# A minibinder against the aromatic loops of a DUF2141 protein

A tryptophan stood out in one loop of the target, a DUF2141 domain-containing protein from Sphingomonadaceae, its broad indole ring next in sequence to a phenylalanine. Facing it was a helical minibinder of 63 residues. None of these binders was made or assayed; structures and outcomes alike were computed.

Target sequence: MARVTLKAACRAALAAGLALAASGAHAQVLGSDAAACVGEQGPAILATVTGLKDRVGTLKLELYPPNEDDFLAGDNDLMKAGKVFRRIAVAPPASGDAVICIRVPRPGRYALFLGHDRDGKRKFNFWSDGAGFPSNHKIGRARPKLVDALIDAGPGVTRTVIRTQYLRGLGGFGFTR

Starting binder: MTFKDFMELLSFSNGGDLKENYDKVLKLFEKEIKEAGGDEEEREKLLKMKRKFKKEYKEYLEK

In silico complex, binder last:
Amino acid sequence: MARVTLKAACRAALAAGLALAASGAHAQVLGSDAAACVGEQGPAILATVTGLKDRVGTLKLELYPPNEDDFLAGDNDLMKAGKVFRRIAVAPPASGDAVICIRVPRPGRYALFLGHDRDGKRKFNFWSDGAGFPSNHKIGRARPKLVDALIDAGPGVTRTVIRTQYLRGLGGFGFTR
Amino acid sequence: MTFKDFMELLSFSNGGDLKENYDKVLKLFEKEIKEAGGDEEEREKLLKMKRKFKKEYKEYLEK
């Protein structure tokens, strides 16, 4: 009777379901750095990306040095100079918020940018693309300010929520809702 | 949106043709003027902004 319990078959089905659900859509951490956040290994930033206009293109989470000269500077220039830069690129999930992990080289202050590349171009296109920063201040009609991107990463996993913004007309960038 | 605002956003975009993006902003002005419809106060505000935007663009090109 204990061997006919089908607990092994139910465990196998649950294990198969759990293997699928272990990466489950609601809690799945996206990107090549996901292991740093899932196991709470750090140092890493876990960004929950909300307010996506649509699911086209690529979400790009980018890490910059925490100063005006380097913020949003060219990635090749930063890397040639031995400065902090990292990019995690993922497809937007079919539904819900995107949860993206990015490693940081050490605990400390960084600038974090979320781009929603909707046109497949390498350069940010303010007509089509989304942008977001940890402050969630409305970007409006100006180049984003460093202070809106700053985040202090601890030795573990630092969590932030980024509401994505898009060009909404002559008023500039704003939220979808 | 002023011409200064446009130049700020263009700098965030890290490129793109100035004339092409300028023309797109003009089309955005035209679209919003049309959407203002019978709201005369809003329409007049947008027309004034568009005229100033075009003037500042021309001045920028002459420098």
């Amino acid at each position: 009777m204990a061997r006919v319990t089908l607990k092994a078959a139910c465990r196998a089905a649950l294990a198969a379901g759990l293997a699928l659900a272990a990466s489950g859509a609601h809690a799945q951490v996206l990107g090549s750095d996901a292991a740093a956040c899932v196991g709470e290994q750090g140092p890493a930033i876990l960004a929950t990306v909300t307010g996506l206009k649509d699911r086209v293109g690529t979400l790009k989470l980018e890490l910059y040095p925490p100063n005006e000269d380097d913020f949003l500077a060219g990635d090749n220039d930063l890397m040639k100079a031995g400065k902090v830069f990292r990019r995690i690129a993922v497809a937007p999930p079919a539904s819900g918020d995107a949860v993206i992990c990015i490693r940081v080289p050490r605990p400390g202050r960084y600038a974090l940018f979320l781009g929603h590349d909707r046109d497949g171009k390498r350069k940010f296109n303010f007509w089509s693309d989304g942008a977001g920063f940890p402050s969630n201040h409305k970007i409006g009609r100006a180049r984003p300010k460093l202070v809106d991107a700053l985040i202090d990463a601890g030795p573990g996993v630092t969590r932030t929520v980024i509401r994505t913004q898009y060009l909404r007309g002559l008023g500039g960038f704003g939220f979808t809702r | 949106m002023t011409f200064k605002d446009f130049m700020e956003l263009l700098s965030f975009s890290n490129g793109g043709d100035l004339k092409e993006n300028y023309d797109k902003v003009l089309k955005l002005f035209e679209k919003e003027i049309k959407e203002a419809g019978g709201d005369e106060e809003e329409r007049e505000k947008l027309l004034k902004m568009k005229r100033k935007f075009k003037k500042e663009y021309k001045e920028y090109l002459e420098k």

That tryptophan, the target's Trp127, met Asn21, Lys24 and Val25 of the binder's second helix. From the first helix, Leu9 and Phe12 reached toward the target's phenylalanines, while Asp5 formed a salt bridge with its Arg141. Below, residues numbered up to 63 are the binder's, and higher numbers are the target's. Each design was built from, and compared with, the best one so far, called the baseline.

## The first helix and the arginine loop

With L9F, predicted affinity for the target decreased. Phenylalanine kept the leucine's partners, Phe126, Arg141 and Phe173, but Glu8 lost Ala142, Ser11 lost its backbone hydrogen bond to Arg143, and Phe12 lost Phe113. The bulkier ring may have nudged the helix out of place.

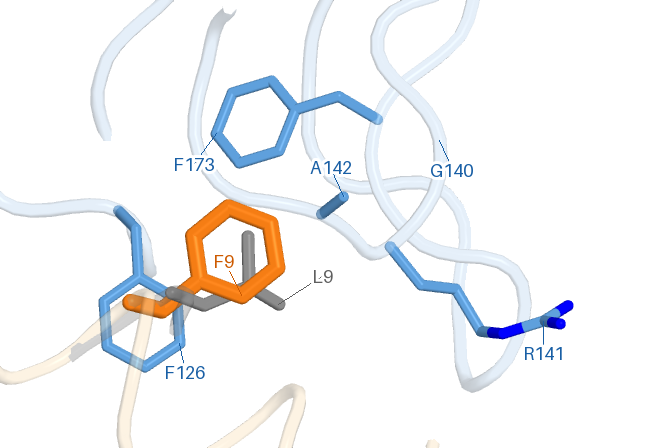
L9F, with the old side chain in gray, the new one in orange, and target residues including Phe126, Arg141 and Phe173 in blue. In every panel, a dashed line is a polar contact in that particular model; some don't hold up in repeat predictions, and the text doesn't count them.

The E8Q variant was predicted to gain affinity and became the baseline. Like glutamate, glutamine rested against Ala142, but it added a hydrogen bond to the backbone of Arg143. An amide can donate hydrogen bonds where a carboxylate only accepts them, which plausibly explained the gain.

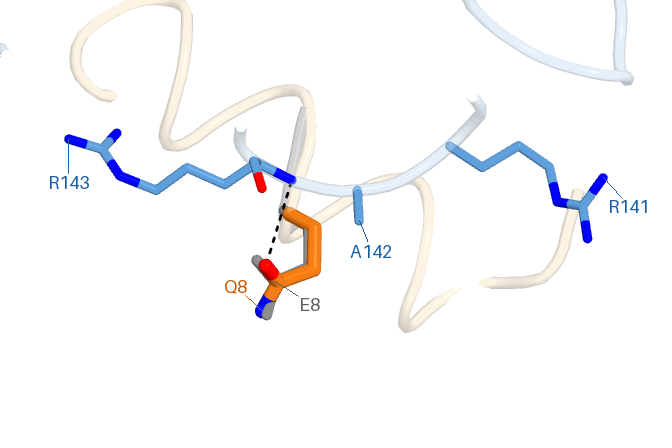
E8Q beside the target's Arg141, Ala142 and Arg143.

## The aromatic pocket and the Trp127 loop

Together, F12W, G16L and N21S left the modelled stability of the complex about unchanged and were not kept. Phe12 occupied a pocket formed by Leu72, Phe113, Phe124, Ala131 and Pro144, and tryptophan also reached Ile139 and Phe173. In the binder's loop, Leu16 met Asn125 and Phe126, where glycine had no steady partner. Ser21 retained a hydrogen bond to Trp127 and lay against it. Gains and losses may have cancelled.

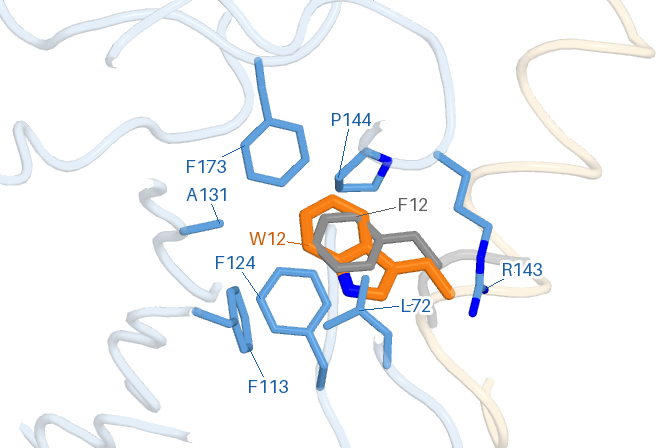
F12W among target residues including Leu72, Phe113, Phe124 and Phe173.

Predicted binding after N21S alone was worse than the baseline's. Asparagine's hydrogen bond to Trp127 disappeared, and serine touched Phe126 instead. Since serine had made that bond in the previous design, the shorter side chain seemed able to reach Trp127, but less reliably.

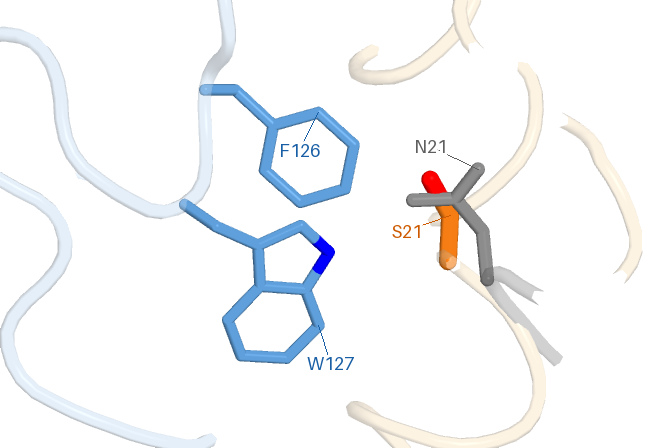
N21S beside the target's Phe126 and Trp127.

Against the baseline, the L10M variant tied on computed affinity and was set aside. Leucine and methionine both merely grazed Phe126 from the first helix, so the interface hardly changed.

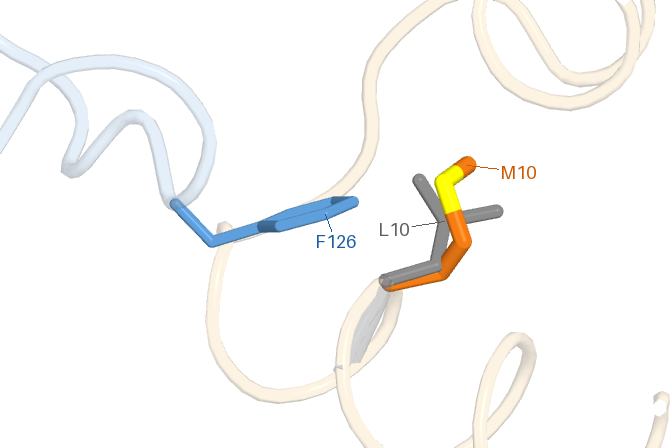
L10M near the target's Phe126.

With D5E, S13D and L28N in place, the target was predicted to be engaged far worse, and no reliable pose emerged. The baseline had Asp5 paired with Arg141, Ser13 hydrogen-bonded to the backbone of Phe124 and Phe126, and Leu28 against Gly169 and Leu170. A charge beside that backbone, or a polar amide on a greasy patch, could have been costly, but the effects could not be separated.

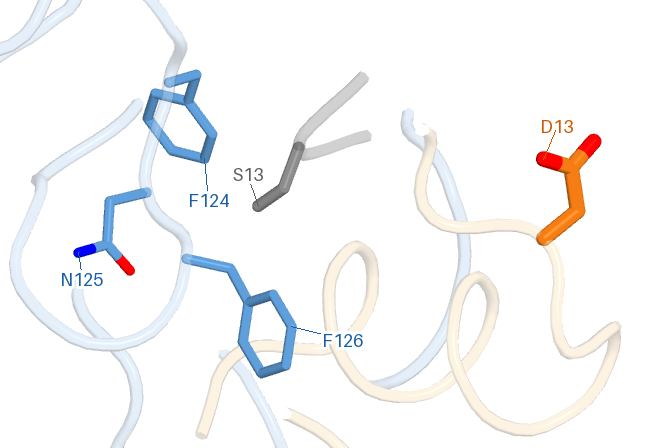
S13D, laid onto the earlier design's pose, beside the target's Phe124, Asn125 and Phe126.

With F12M, S13Y and K24L, expected affinity fell sharply. Met12 lacked the ring's contacts with Leu72 and Phe113, while Tyr13 gave up serine's hydrogen bonds to lie against Phe113 and Phe124 and bond to the Gly130 backbone. Leu24 still touched Trp127, but the binder shifted: Asn21 and Val25 let go of Trp127, and Gln8 lost its bond to Arg143. Tyrosine may have competed for the pocket, and new hydrogen bonds from Ser11 and Asn21 evidently did not compensate.

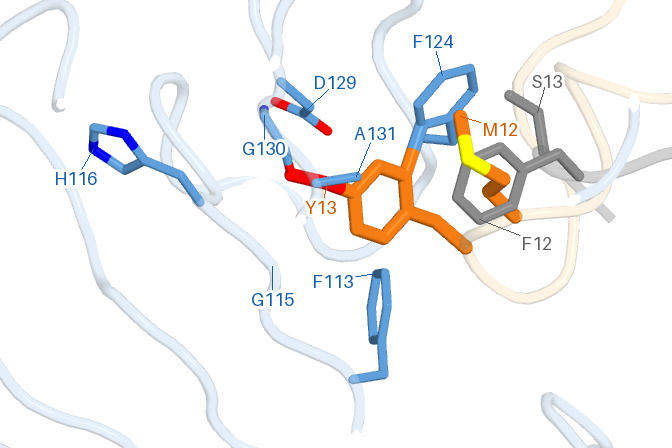
F12M and S13Y with target residues including Phe113, Phe124, Gly130 and Ala131.

The variant carrying F12W, N21S and K45R was predicted to lose affinity. Trp12 added Phe173, this time without Ile139, and Ser21 bonded to and touched Trp127. Position 45, on the third helix, had no steady contact before or after. Gln8 lost its hydrogen bond to Arg143, which may have contributed, as may a serine already unfavorable alone.

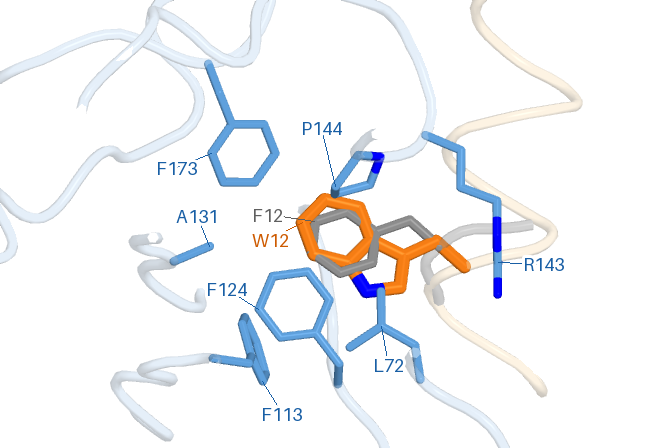
F12W with target residues including Phe113, Phe124, Arg143 and Phe173.

By itself, G16L left the modelled complex about as stable as before and was not kept. Leucine again lay against Asn125 and Phe126, which glycine had not steadily touched. Extra contact alone did not guarantee a gain.

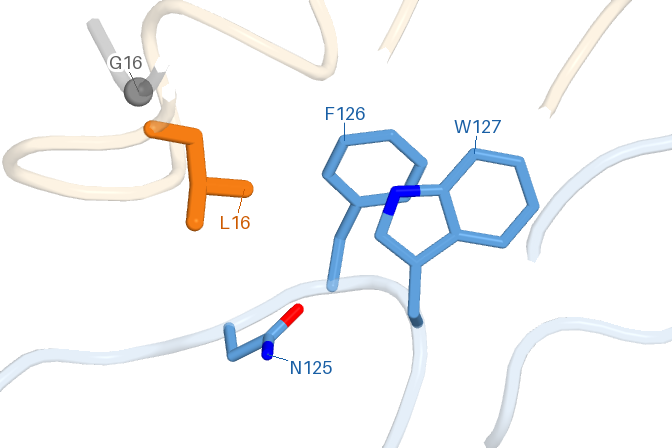
G16L beside the target's Asn125, Phe126 and Trp127.

Predicted binding after N21W was far worse than the baseline's. The binder adopted a different pose, with Trp21 against Arg141, Leu170 and Gly172 instead of bonded to Trp127. The fused rings perhaps did not fit the original arrangement.

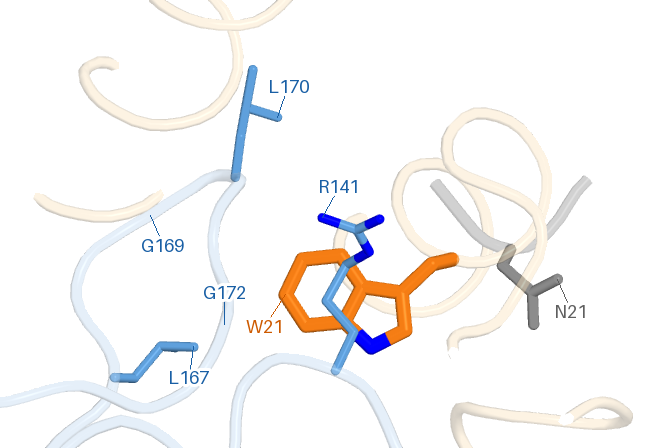
N21W, with the old binder laid onto the new pose, near target residues including Arg141, Leu170 and Gly172.

## Both helices and their connecting loop

Against the baseline, the variant with L9K, S13A and F29Y lost heavily on computed affinity. It could not be placed on the target with confidence. Lysine brought a charge where Leu9 had sat beside Arg141 and aromatic rings, alanine removed the hydroxyl that bonded to the target's backbone, and tyrosine added one to the ring that had touched Leu170. Any of these could have hurt.

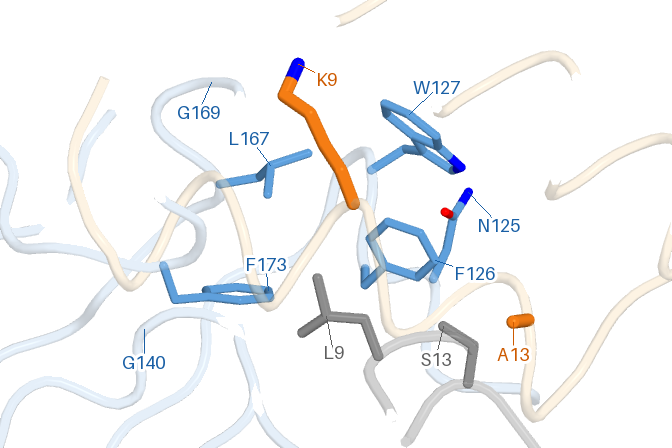
L9K and S13A, laid onto the earlier design's pose, near target residues including Asn125, Phe126 and Phe173.

With F12W, G16L and V25I in place, the target was predicted to be engaged better, and this became the baseline. Trp12 extended the pocket contacts to Ile139 and Phe173, Leu16 met Phe126, and Ile25 took over valine's place against Trp127. Unlike the earlier Trp12 designs, this one retained Asn21. Fuller hydrophobic packing probably helped, although no single replacement could claim the credit.

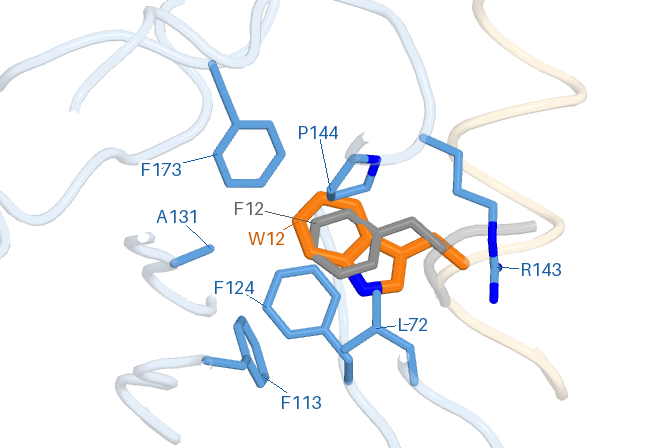
F12W amid target residues including Leu72, Phe124, Pro144 and Phe173.

With L9I, N14D and K24A, predicted affinity dropped steeply. Ile9 kept Phe126 and Arg141 but lost Phe173, Asp14 lost asparagine's faint touch on Lys123, and Ala24 still met Trp127. Gln8's hydrogen bond to Arg143 also went. Isoleucine branches closer to the backbone than leucine and may have fitted poorly, though it was not tried alone.

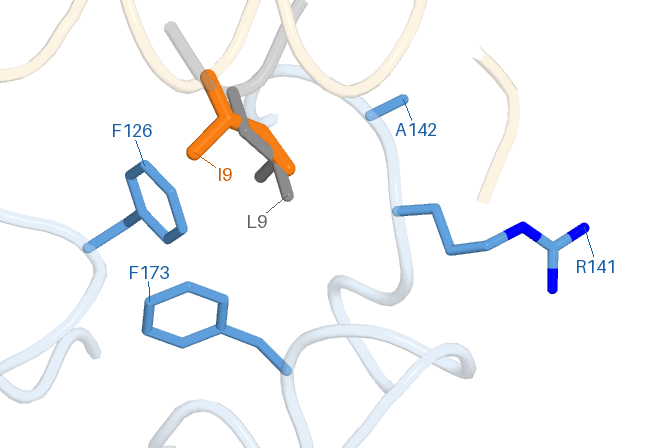
L9I beside the target's Phe126, Arg141, Ala142 and Phe173.

The variant combining N14P, K45R and K63Q was predicted to gain affinity and became the baseline. Pro14 settled against Lys123, which asparagine had only brushed, while positions 45 and 63 remained without steady target contacts. Proline may also have stiffened the loop, but its contribution was not isolated.

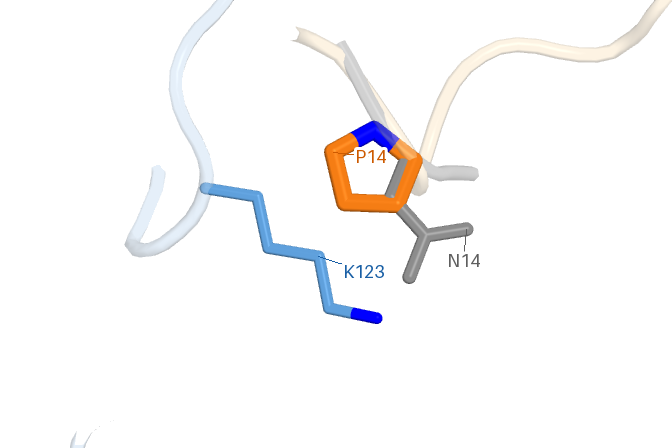
N14P beside the target's Lys123.

## The binder's outer surface and first helix

Together, M7K, K50R and E62K left the computed stability of the complex about the same and were not kept. None of these positions, on the first and third helices, steadily touched the target with either side chain, which probably explained the indifference.

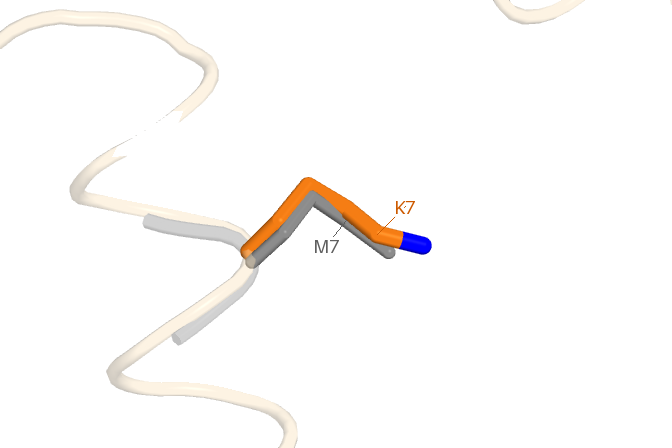
M7K, with no target residue close enough to be drawn.

Predicted binding after Q8M, L9S and S11D was far worse than the baseline's, with no dependable pose. Methionine could not reproduce Gln8's hydrogen bond, and serine offered little of the surface that Leu9 had presented to Phe126, Arg141 and Phe173. Ser11 had bonded to Arg143 through its backbone, so aspartate's role was harder to infer.

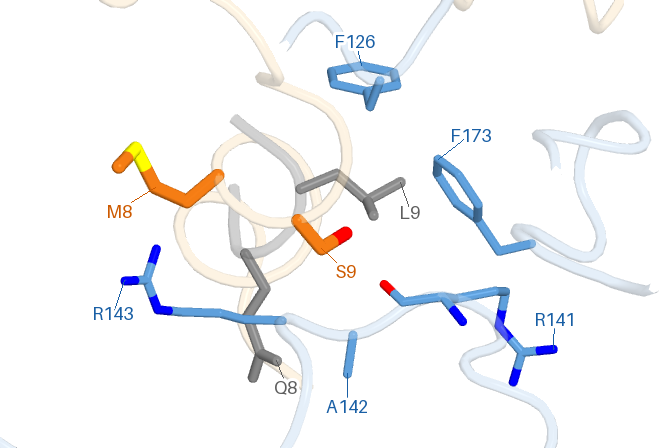
L9S and Q8M, laid onto the earlier design's pose, near target residues including Phe126, Arg141 and Arg143.

## Along the second helix, from Trp127 to Leu170

Against the baseline, the variant with L10M, N21Y and E62K won on predicted affinity and was carried forward. Tyr21 exchanged asparagine's hydrogen bond to Trp127 for one to Asn125 and laid its ring against Phe126 and Trp127. Met10 now pressed on Phe126, which leucine had only grazed, and position 62 still had no steady contact. Because L10M and E62K had each appeared in neutral designs, tyrosine was the likeliest contributor, perhaps with methionine's help. Its single ring and terminal hydroxyl may have fitted where tryptophan had not.

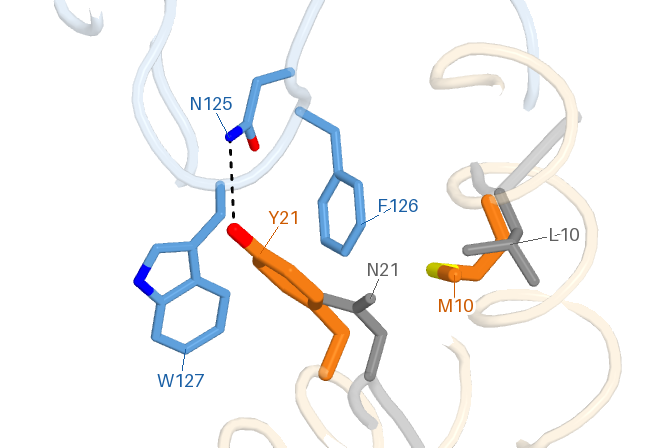
N21Y and L10M beside the target's Asn125, Phe126 and Trp127.

With E32T in place, the target was predicted to be engaged about as well as by the baseline, so Glu32 stayed. Threonine still touched Leu170 but lost the hydrogen bond to its backbone, suggesting that this bond contributed little.

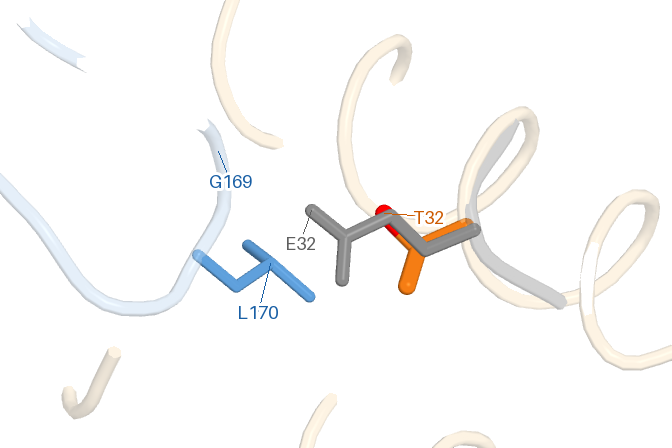
E32T beside the target's Gly169 and Leu170.

## The whole interface

The best design carried E8Q, L10M, F12W, N14P, G16L, N21Y, V25I, K45R, E62K and K63Q. It was predicted to bind far better than the starting binder, with a confidently modelled interface.

Final binder: MTFKDFMQLMSWSPGLDLKEYYDKILKLFEKEIKEAGGDEEERERLLKMKRKFKKEYKEYLKQ

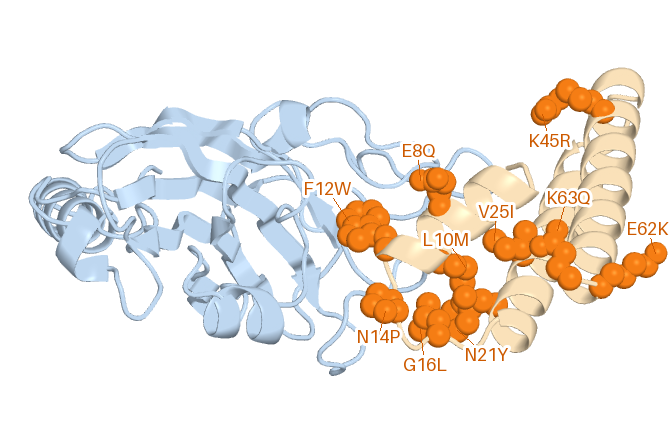
The final complex, with the target in pale blue, the binder in pale orange, and side chains that differ from the start as orange spheres.

The predictions favored a hydrophobic center of a particular shape: leucine at binder position 9, against the target's Phe126, Arg141 and Phe173, and a large aromatic at 12, in the pocket lined by Phe113 and Phe124. Around it they favored glutamine at 8, a small hydrogen-bonding serine at 13 and tyrosine at 21. Met10, Pro14, Leu16 and Ile25 supplied nonpolar surface along the target's loop from Lys123 to Trp127, although, like Trp12 and Tyr21, they brought gains only in combinations. The best design also retained Asp5 against Arg141, and Met1, Leu28 and Phe29 against Leu170.

The clearest things to avoid, each predicted to weaken binding alone, were phenylalanine at 9 and serine or tryptophan at 21. More broadly, every design that replaced Leu9 or Ser13 fared worse, though most carried other replacements too, so the predictions favored leaving both in place.